User: The target is a DUF4926 domain-containing protein from Gemmatimonadota.

Target sequence: MRYATIVEMLDYAGGHDQVVRITTTDDYQVTGIPTSVDTDPEALEVYLRPVGAEDTEIAVLLTHIKDVQIT

Starting nanobody, numbered sequentially along the chain: EVQLVESGGGLVKPGGSLRLSCAASGFTMGLHKDFWFRQAPGKEREFVSAIDSGGDTEYADSVKGRFTISRDNAKNSLYLQMNSLRAEDTAVYYCVTREGLIHHAIVYWGQGTLVTVSS

Structure prediction before any mutation:
């Protein structure tokens, strides 16, 4: 999946409270609702809130994402 | 269960000082990077300060020279000394810790403590 498409899907899902499944370039999977997408070259991360979590987020490097699925 | 509980917020006049505390449970501070963030009404979350496992500190330009982050590993607690406070420092202040893992990081947020700087 192209980088621009990954960013667009994460932004869309975050704006609509949609759960996504992220597959990393080494085939690890992370699931949650995107809360912010940081495209600043010094950051390059998406933050996700796992379903049911109140005060926990997961940060994933955008350059390590190969696929995003809205579930 | 990881919990981060902030305290020490309140109402203070410009030029005043406050000391924020964050007590951690279910997690050992000092093994990772610990942060203070703040969020003013209608604004995005803003980085304030960080301290890493080696004790090296970082500050947002807007707070350098006025705020000091510290950590007490024996008390499993994080602190923010805020001096020379300004109206623009009004926000909810959050204790944040970040645990880096092989594939991602886990970010834990406290509930927040309100700081109001007003005449």
């Amino acid at each position: 999946m192209r980088y621009a498409t990954i960013v667009e899907m994460l932004d869309y899902a975050g704006g609509h409270d949609q759960v996504v499944r992220i597959t990393t370039t080494d085939d690890y999977q992370v699931t949650g609702i995107p809360t912010s997408v940081d495209t600043d070259p010094e950051a390059l991360e998406v933050y996700l809130r796992p379903v049911g979590a109140e005060d926990t987020e997961i940060a994933v490097l955008l350059t390590h994402i190969k696929d995003v699925q809205i579930t | 269960e990881v919990q981060l509980v902030e305290s020490g917020g309140g109402l203070v006049k410009p030029g005043g000082s406050l000391r924020l505390s964050c007590a951690a449970s279910g997690f050992t501070m000092g093994l990772h990077k610990d942060f203070w963030f703040r969020q003013a009404p209608g604004k995005e979350r803003e980085f304030v300060s960080a301290i890493d496992s080696g004790g090296d500190t970082e500050y947002a330009d807007s707070v350098k020279g006025r705020f000091t982050i510290s950590r007490d590993n024996a008390k499993n607690s994080l602190y923010l000394q805020m001096n020379s406070l300004r109206a623009e420092d009004t926000a909810v202040y959050y204790c944040v810790t970040r645990e880096g893992l092989i594939h991602h990081a886990i970010v834990y947020w406290g509930q927040g403590t309100l700081v109001t700087v007003s005449s």

Model: All structures and effects on binding described here are computed, and none has been tested by experiment.

User: What does I106K do in the binder's CDR3 loop?

Model: It underperforms in silico. Binder Ile106 only grazes target Thr56 and Glu57, yet with lysine there the complex has no reliable pose. Such light contacts do not explain the loss, and the starting design remains the parent.

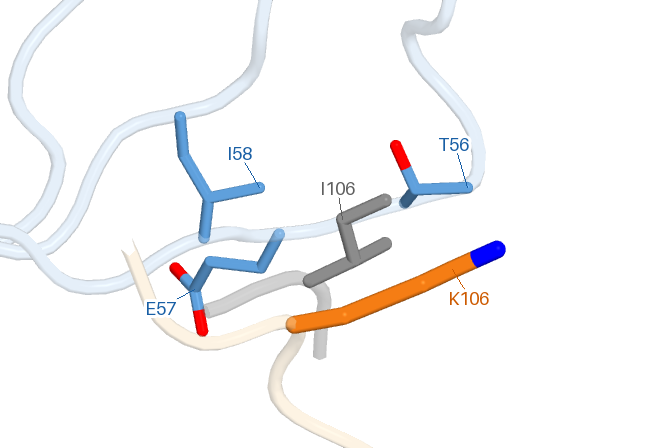
I106K is shown near target Thr56, Glu57 and Ile58, with the old side chain gray, the new one orange and target residues blue. Only one of the repeated predictions is pictured each time, with dashes for its possible hydrogen bonds; a bond that most other predictions lack is treated as absent in the text.

User: What about R98N, also in CDR3?

Model: The calculation disfavors it. Binder Arg98 forms a salt bridge with target Glu45 and a hydrogen bond to target Tyr47. Asparagine is shorter and uncharged, so it cannot supply that salt bridge, which may be why the variant's placement is uncertain. The parent keeps arginine.

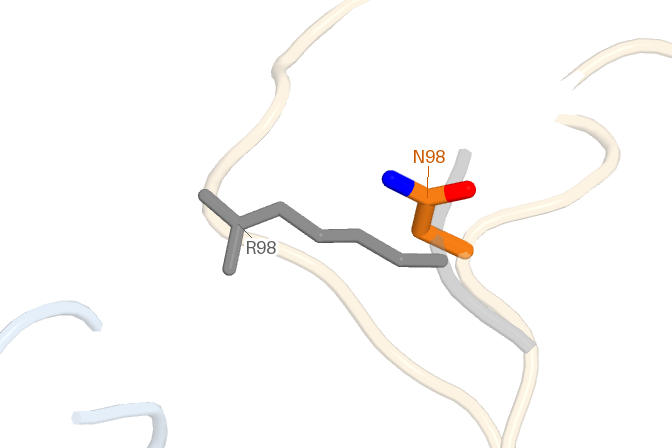
R98N is shown with the old binder laid onto the new pose and no target residue close enough to draw.

User: And tyrosine at that position, R98Y?

Model: This variant is also disfavored. Tyrosine offers bulk and a hydroxyl group, but lacks the positive charge that pairs binder Arg98 with target Glu45. No dependable pose emerges, and the substitution is dropped.

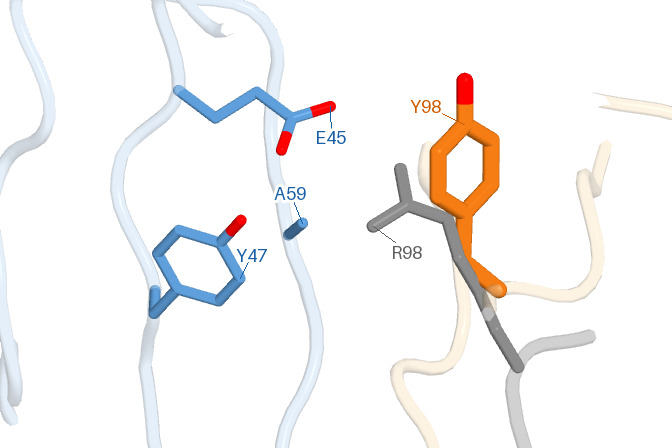
R98Y is shown with target Glu45, Tyr47 and Ala59.

User: How does A105W in CDR3 fare?

Model: It underperforms the parent in silico. Binder Ala105 makes a backbone hydrogen bond with the backbone of Ala59, in a target strand. Such pairing holds the chains close together, so a bulky indole may be hard to accommodate, though the variant's pose is too uncertain to confirm a clash. Alanine stays.

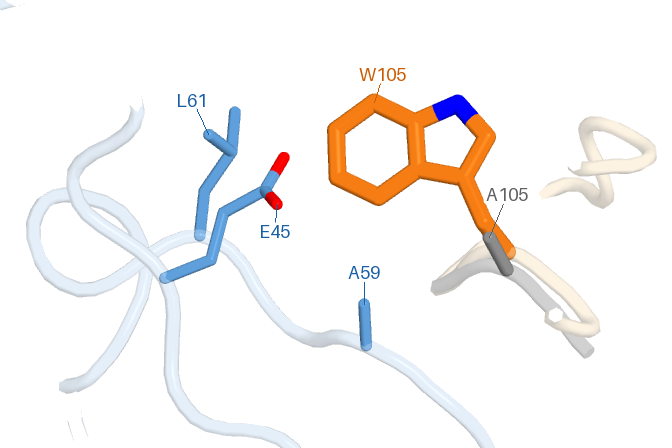
A105W is shown with target Glu45, Ala59 and Leu61.

User: What happens with I106H?

Model: It is disfavored by the calculation. The light touch of binder Ile106 on target Thr56 and Glu57 gives way to an unresolved binding mode. Beta-branched residues suit extended backbones, so isoleucine may help its neighbors pair with the target strand in a way that histidine and lysine do not. The parent is unchanged.

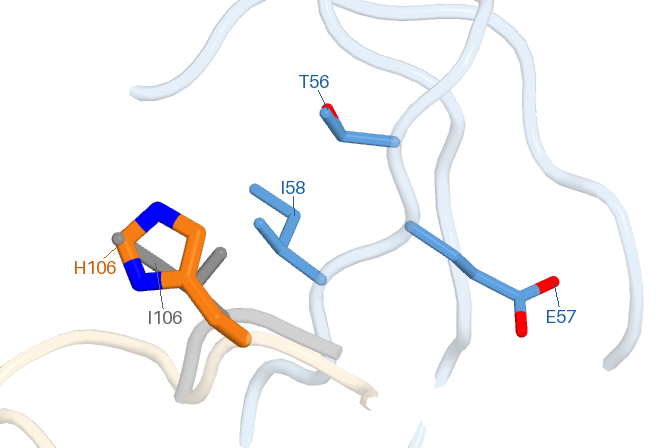
I106H is shown with target Thr56, Glu57 and Ile58.

User: And V107I, one residue along?

Model: This variant outperforms the parent in silico. Binder Val107 rests against target Tyr47 and Glu57 and shares a backbone hydrogen bond with the latter. Ile107 keeps all of these contacts. It is still beta-branched and has an extra carbon, which plausibly fills the space beside the aromatic ring more fully. V107I is carried forward.

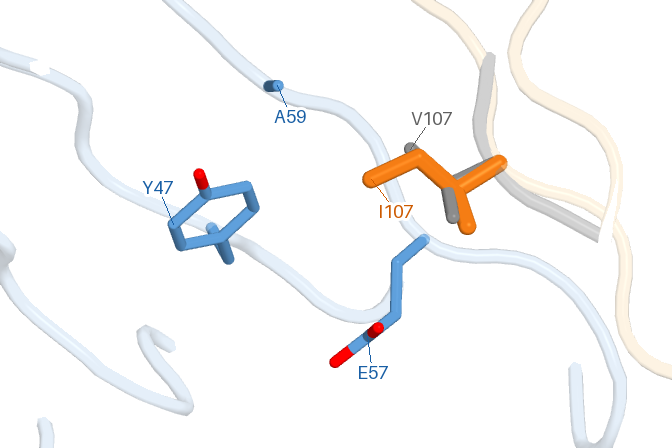
V107I is shown with target Tyr47, Glu57 and Ala59.

User: On that parent, what does H103W in CDR3 do?

Model: The calculation strongly disfavors it. Binder His103 hydrogen-bonds to Asp26 in a target loop while lying against target Tyr28. Tryptophan is also aromatic and can donate a hydrogen bond, but its larger ring may not fit both roles here. The variant cannot be placed with confidence and is set aside.

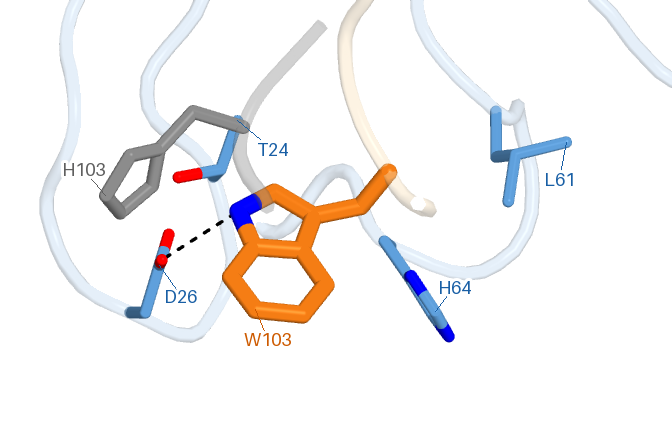
H103W is shown with target Thr24, Asp26, Leu61 and His64, with the old binder laid onto the new pose.

User: What about H103R?

Model: It too underperforms by a wide margin in silico. Arginine could in principle pair with target Asp26, but no trustworthy pose supports that. A long, flexible chain is probably a poor replacement for the compact ring that meets target Asp26 and Tyr28. Histidine is retained.

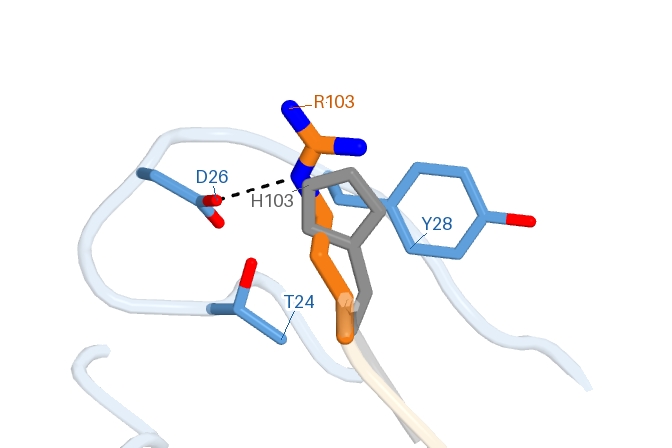
H103R is shown with target Thr24, Asp26 and Tyr28.

User: How does G30S in CDR1 compare?

Model: It is favored by the calculation. Neither Gly30 nor Ser30 of the binder makes a persistent target contact, so the contacts do not explain the gain. Serine permits fewer backbone conformations than glycine and might steady the loop. The parent now carries G30S and V107I.

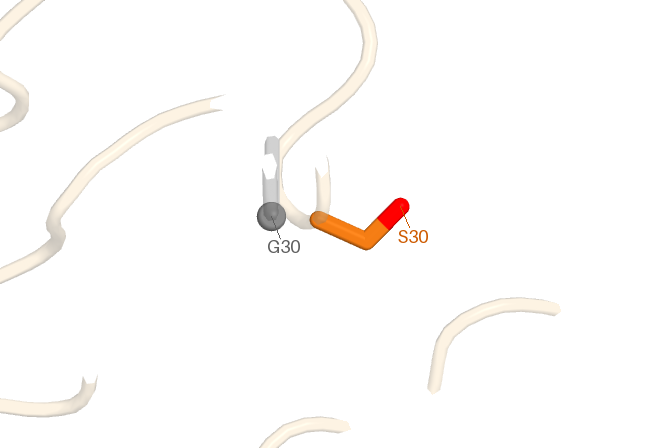
G30S is shown with no target residue close enough to draw.

User: And D56N in the binder's CDR2?

Model: The variant comes out about level with the parent in silico. The substitution removes a negative charge while keeping a similar shape, and neither side chain engages the target consistently. The binder keeps Asp56.

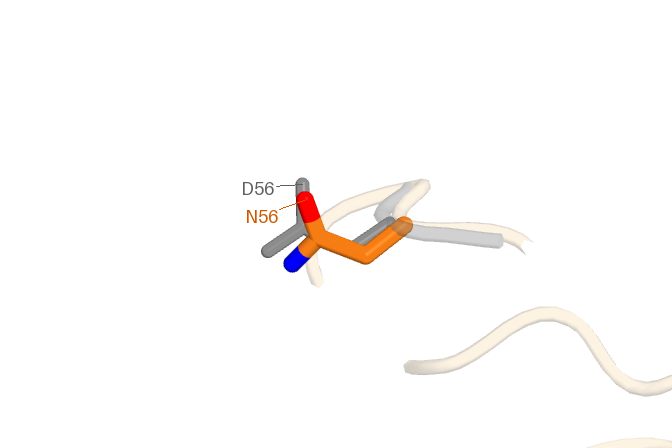
D56N is shown without target residues, as none lies near enough.

User: What does H104F do in CDR3?

Model: The computed result is essentially unchanged. Binder His104 nestles against target Tyr28 and Ile58, and Phe104 does the same. This suggests that the position uses a ring's packing surface more than histidine's polar nitrogens. The substitution is not carried forward.

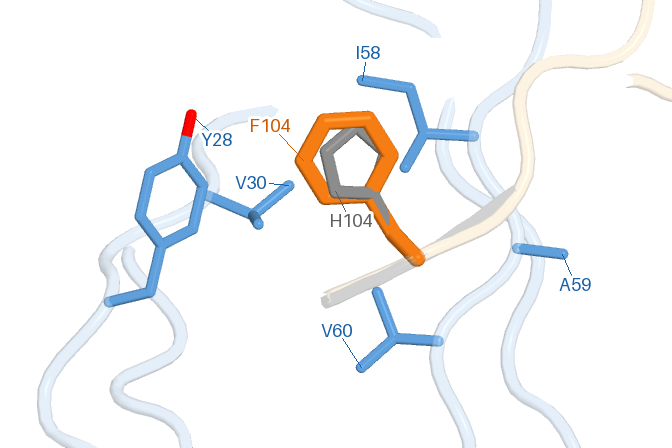
H104F is shown with target Tyr28, Val30, Ile58, Ala59 and Val60.

User: How does A105W fare on the current parent?

Model: It is heavily disfavored by the calculation. The parent has the backbone hydrogen bond between binder Ala105 and target Ala59, whereas the tryptophan variant again lacks a well-defined pose. G30S and V107I apparently do nothing to make room for the indole, and alanine remains.

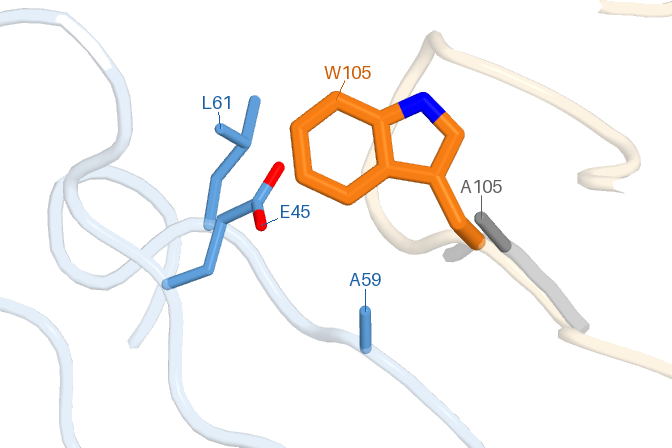
A105W is shown beside target Glu45, Ala59 and Leu61.

User: And I106H on this same parent?

Model: It falls far behind in silico. Binder Ile106 still only brushes target Thr56 and Glu57, and histidine again leaves the complex unresolved. Isoleucine stays, and its inferred role in shaping CDR3 is a reason not to assume that a lightly contacting residue is free to change.

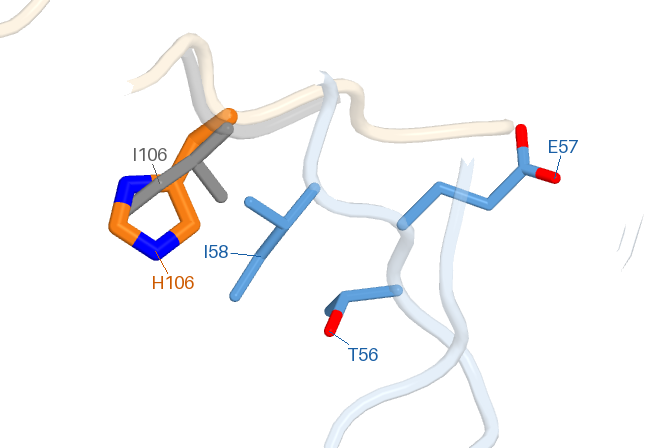
I106H is shown beside target Thr56, Glu57 and Ile58.

User: What happens with H104D?

Model: The calculation disfavors it sharply. Aspartate replaces the binder ring that lies against target Tyr28 and Ile58 with a short, charged group, and no credible pose results. A carboxylate is costly to strip of water and probably suits this largely nonpolar patch much less than histidine or phenylalanine does. The parent stands.

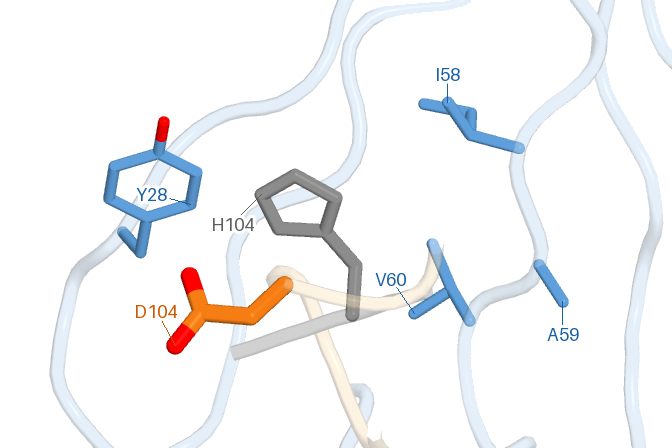
H104D is shown with target Tyr28, Ile58, Ala59 and Val60.

User: What about R98F?

Model: This variant greatly underperforms in silico. In the current parent, binder Arg98 holds its salt bridge with target Glu45. Phenylalanine has no charge to offer that partner, which likely contributes to the loss. Its pose is too doubtful to read new contacts from, and arginine is kept.

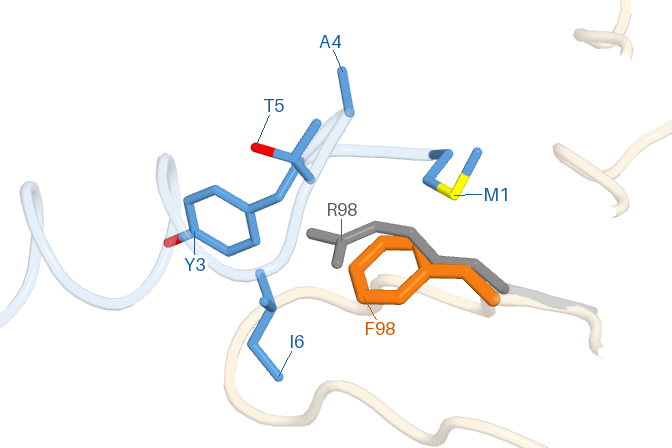
R98F is shown with target Met1, Tyr3, Ala4, Thr5 and Ile6, with the old binder laid onto the new pose.

User: How does G100E in CDR3 do?

Model: It outperforms the parent in silico. Binder position 100 has no lasting target contact as either glycine or glutamate, so the cause is unclear. Replacing glycine might restrict CDR3 toward a useful conformation, but the effects of stiffness and charge cannot be separated here. G100E joins G30S and V107I in the parent.

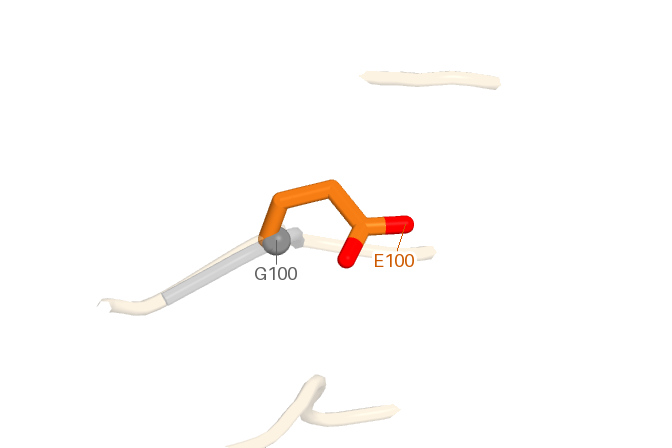
G100E is shown with no target residue within drawing range.

User: And R98G?

Model: It is strongly disfavored by the calculation. Glycine removes the whole binder side chain that reaches target Glu45, and may also loosen the base of CDR3. The variant finds no convincing placement and is discarded.

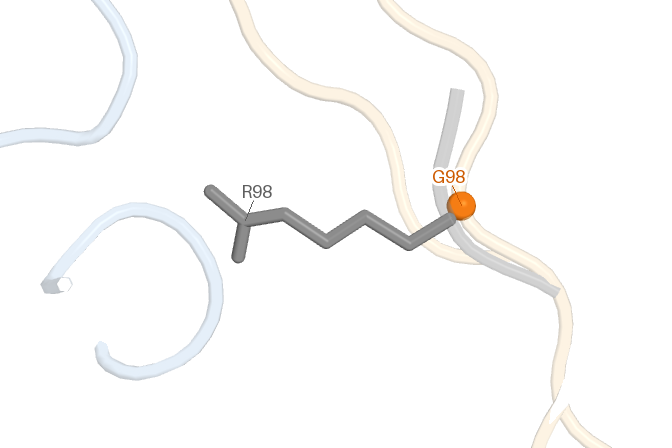
R98G is shown with the old binder superimposed on the new pose and no target residue near enough to draw.

User: What does H103K do?

Model: It underperforms markedly in silico. Binder Lys103 turns histidine's hydrogen bond with target Asp26 into a salt bridge and still lies against target Tyr28, so the contacts alone do not explain the drop. Taken with tryptophan and arginine, the result suggests that histidine's size and geometry matter more than a positive charge. The parent keeps His103.

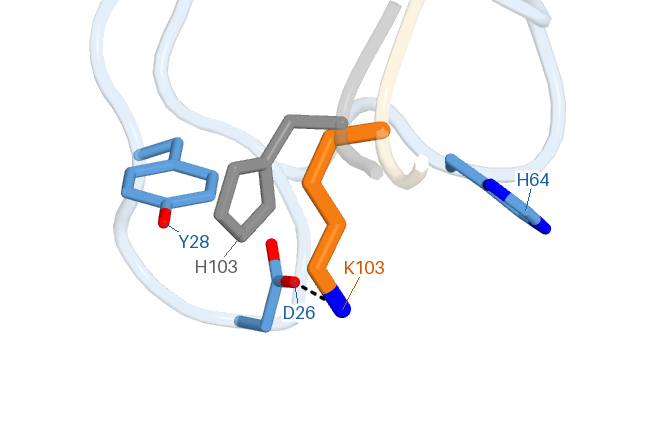
H103K is shown with target Asp26, Tyr28 and His64.

User: How does R98Y fare on the current parent?

Model: The calculation disfavors it by a large margin. Binder Tyr98 only skims target Glu45 and Ala59, and the salt bridge is gone. Elsewhere, the binder's framework residue Trp109 loses its packing against target Asp55, which suggests that the disturbance spreads along the interface. The substitution is not kept.

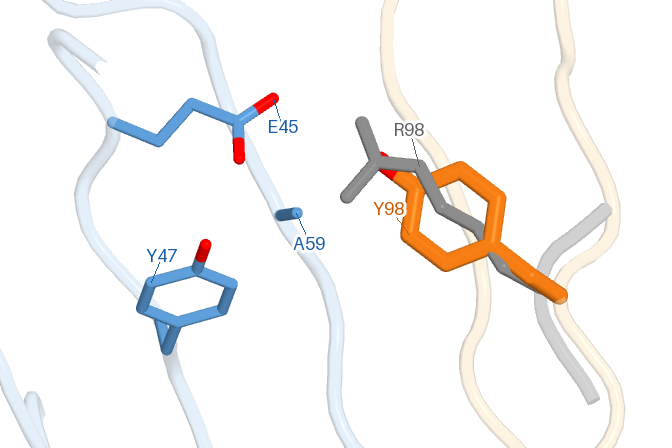
R98Y is shown beside target Glu45, Tyr47 and Ala59.

User: Which design ranks highest overall?

Model: The variant carrying G30S, G100E and V107I does. It far outperforms the starting design in silico, and its interface is predicted with confidence.

Its sequence is: EVQLVESGGGLVKPGGSLRLSCAASGFTMSLHKDFWFRQAPGKEREFVSAIDSGGDTEYADSVKGRFTISRDNAKNSLYLQMNSLRAEDTAVYYCVTREELIHHAIIYWGQGTLVTVSS

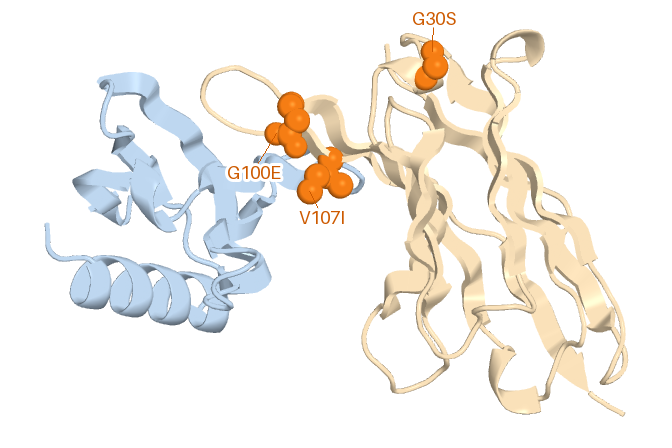
The whole final complex is shown with the target pale blue, the binder pale orange and the side chains changed by G30S, G100E and V107I as orange spheres.

User: What does this target want from a binder?

Model: The predictions favor a CDR3 that runs alongside the target from Asp55 to Ala59. Binder Ala105, Ile107 and the adjoining framework Trp109 make backbone hydrogen bonds with target Ala59, Glu57 and Asp55, respectively, while binder Tyr108 rests on target Thr56. Along this stretch of the binder, the calculation prefers small alanine to tryptophan at 105, isoleucine to lysine or histidine at 106, and isoleucine to valine at 107, where it meets target Tyr47 and Glu57.

Around that pairing, the favored binder has arginine at 98 for the salt bridge with target Glu45, histidine at 103 for target Asp26 and Tyr28, and a ring at 104, either histidine or phenylalanine, against target Tyr28 and Ile58. Away from the contacts, serine at binder position 30 and glutamate at 100 are favored over glycine, possibly because they steady the loops.

The binder substitutions to avoid, by these predictions, are uncharged residues at 98, larger or longer side chains at 103 even when a salt bridge forms, aspartate at 104, a bulky ring at 105, and polar or charged replacements at 106.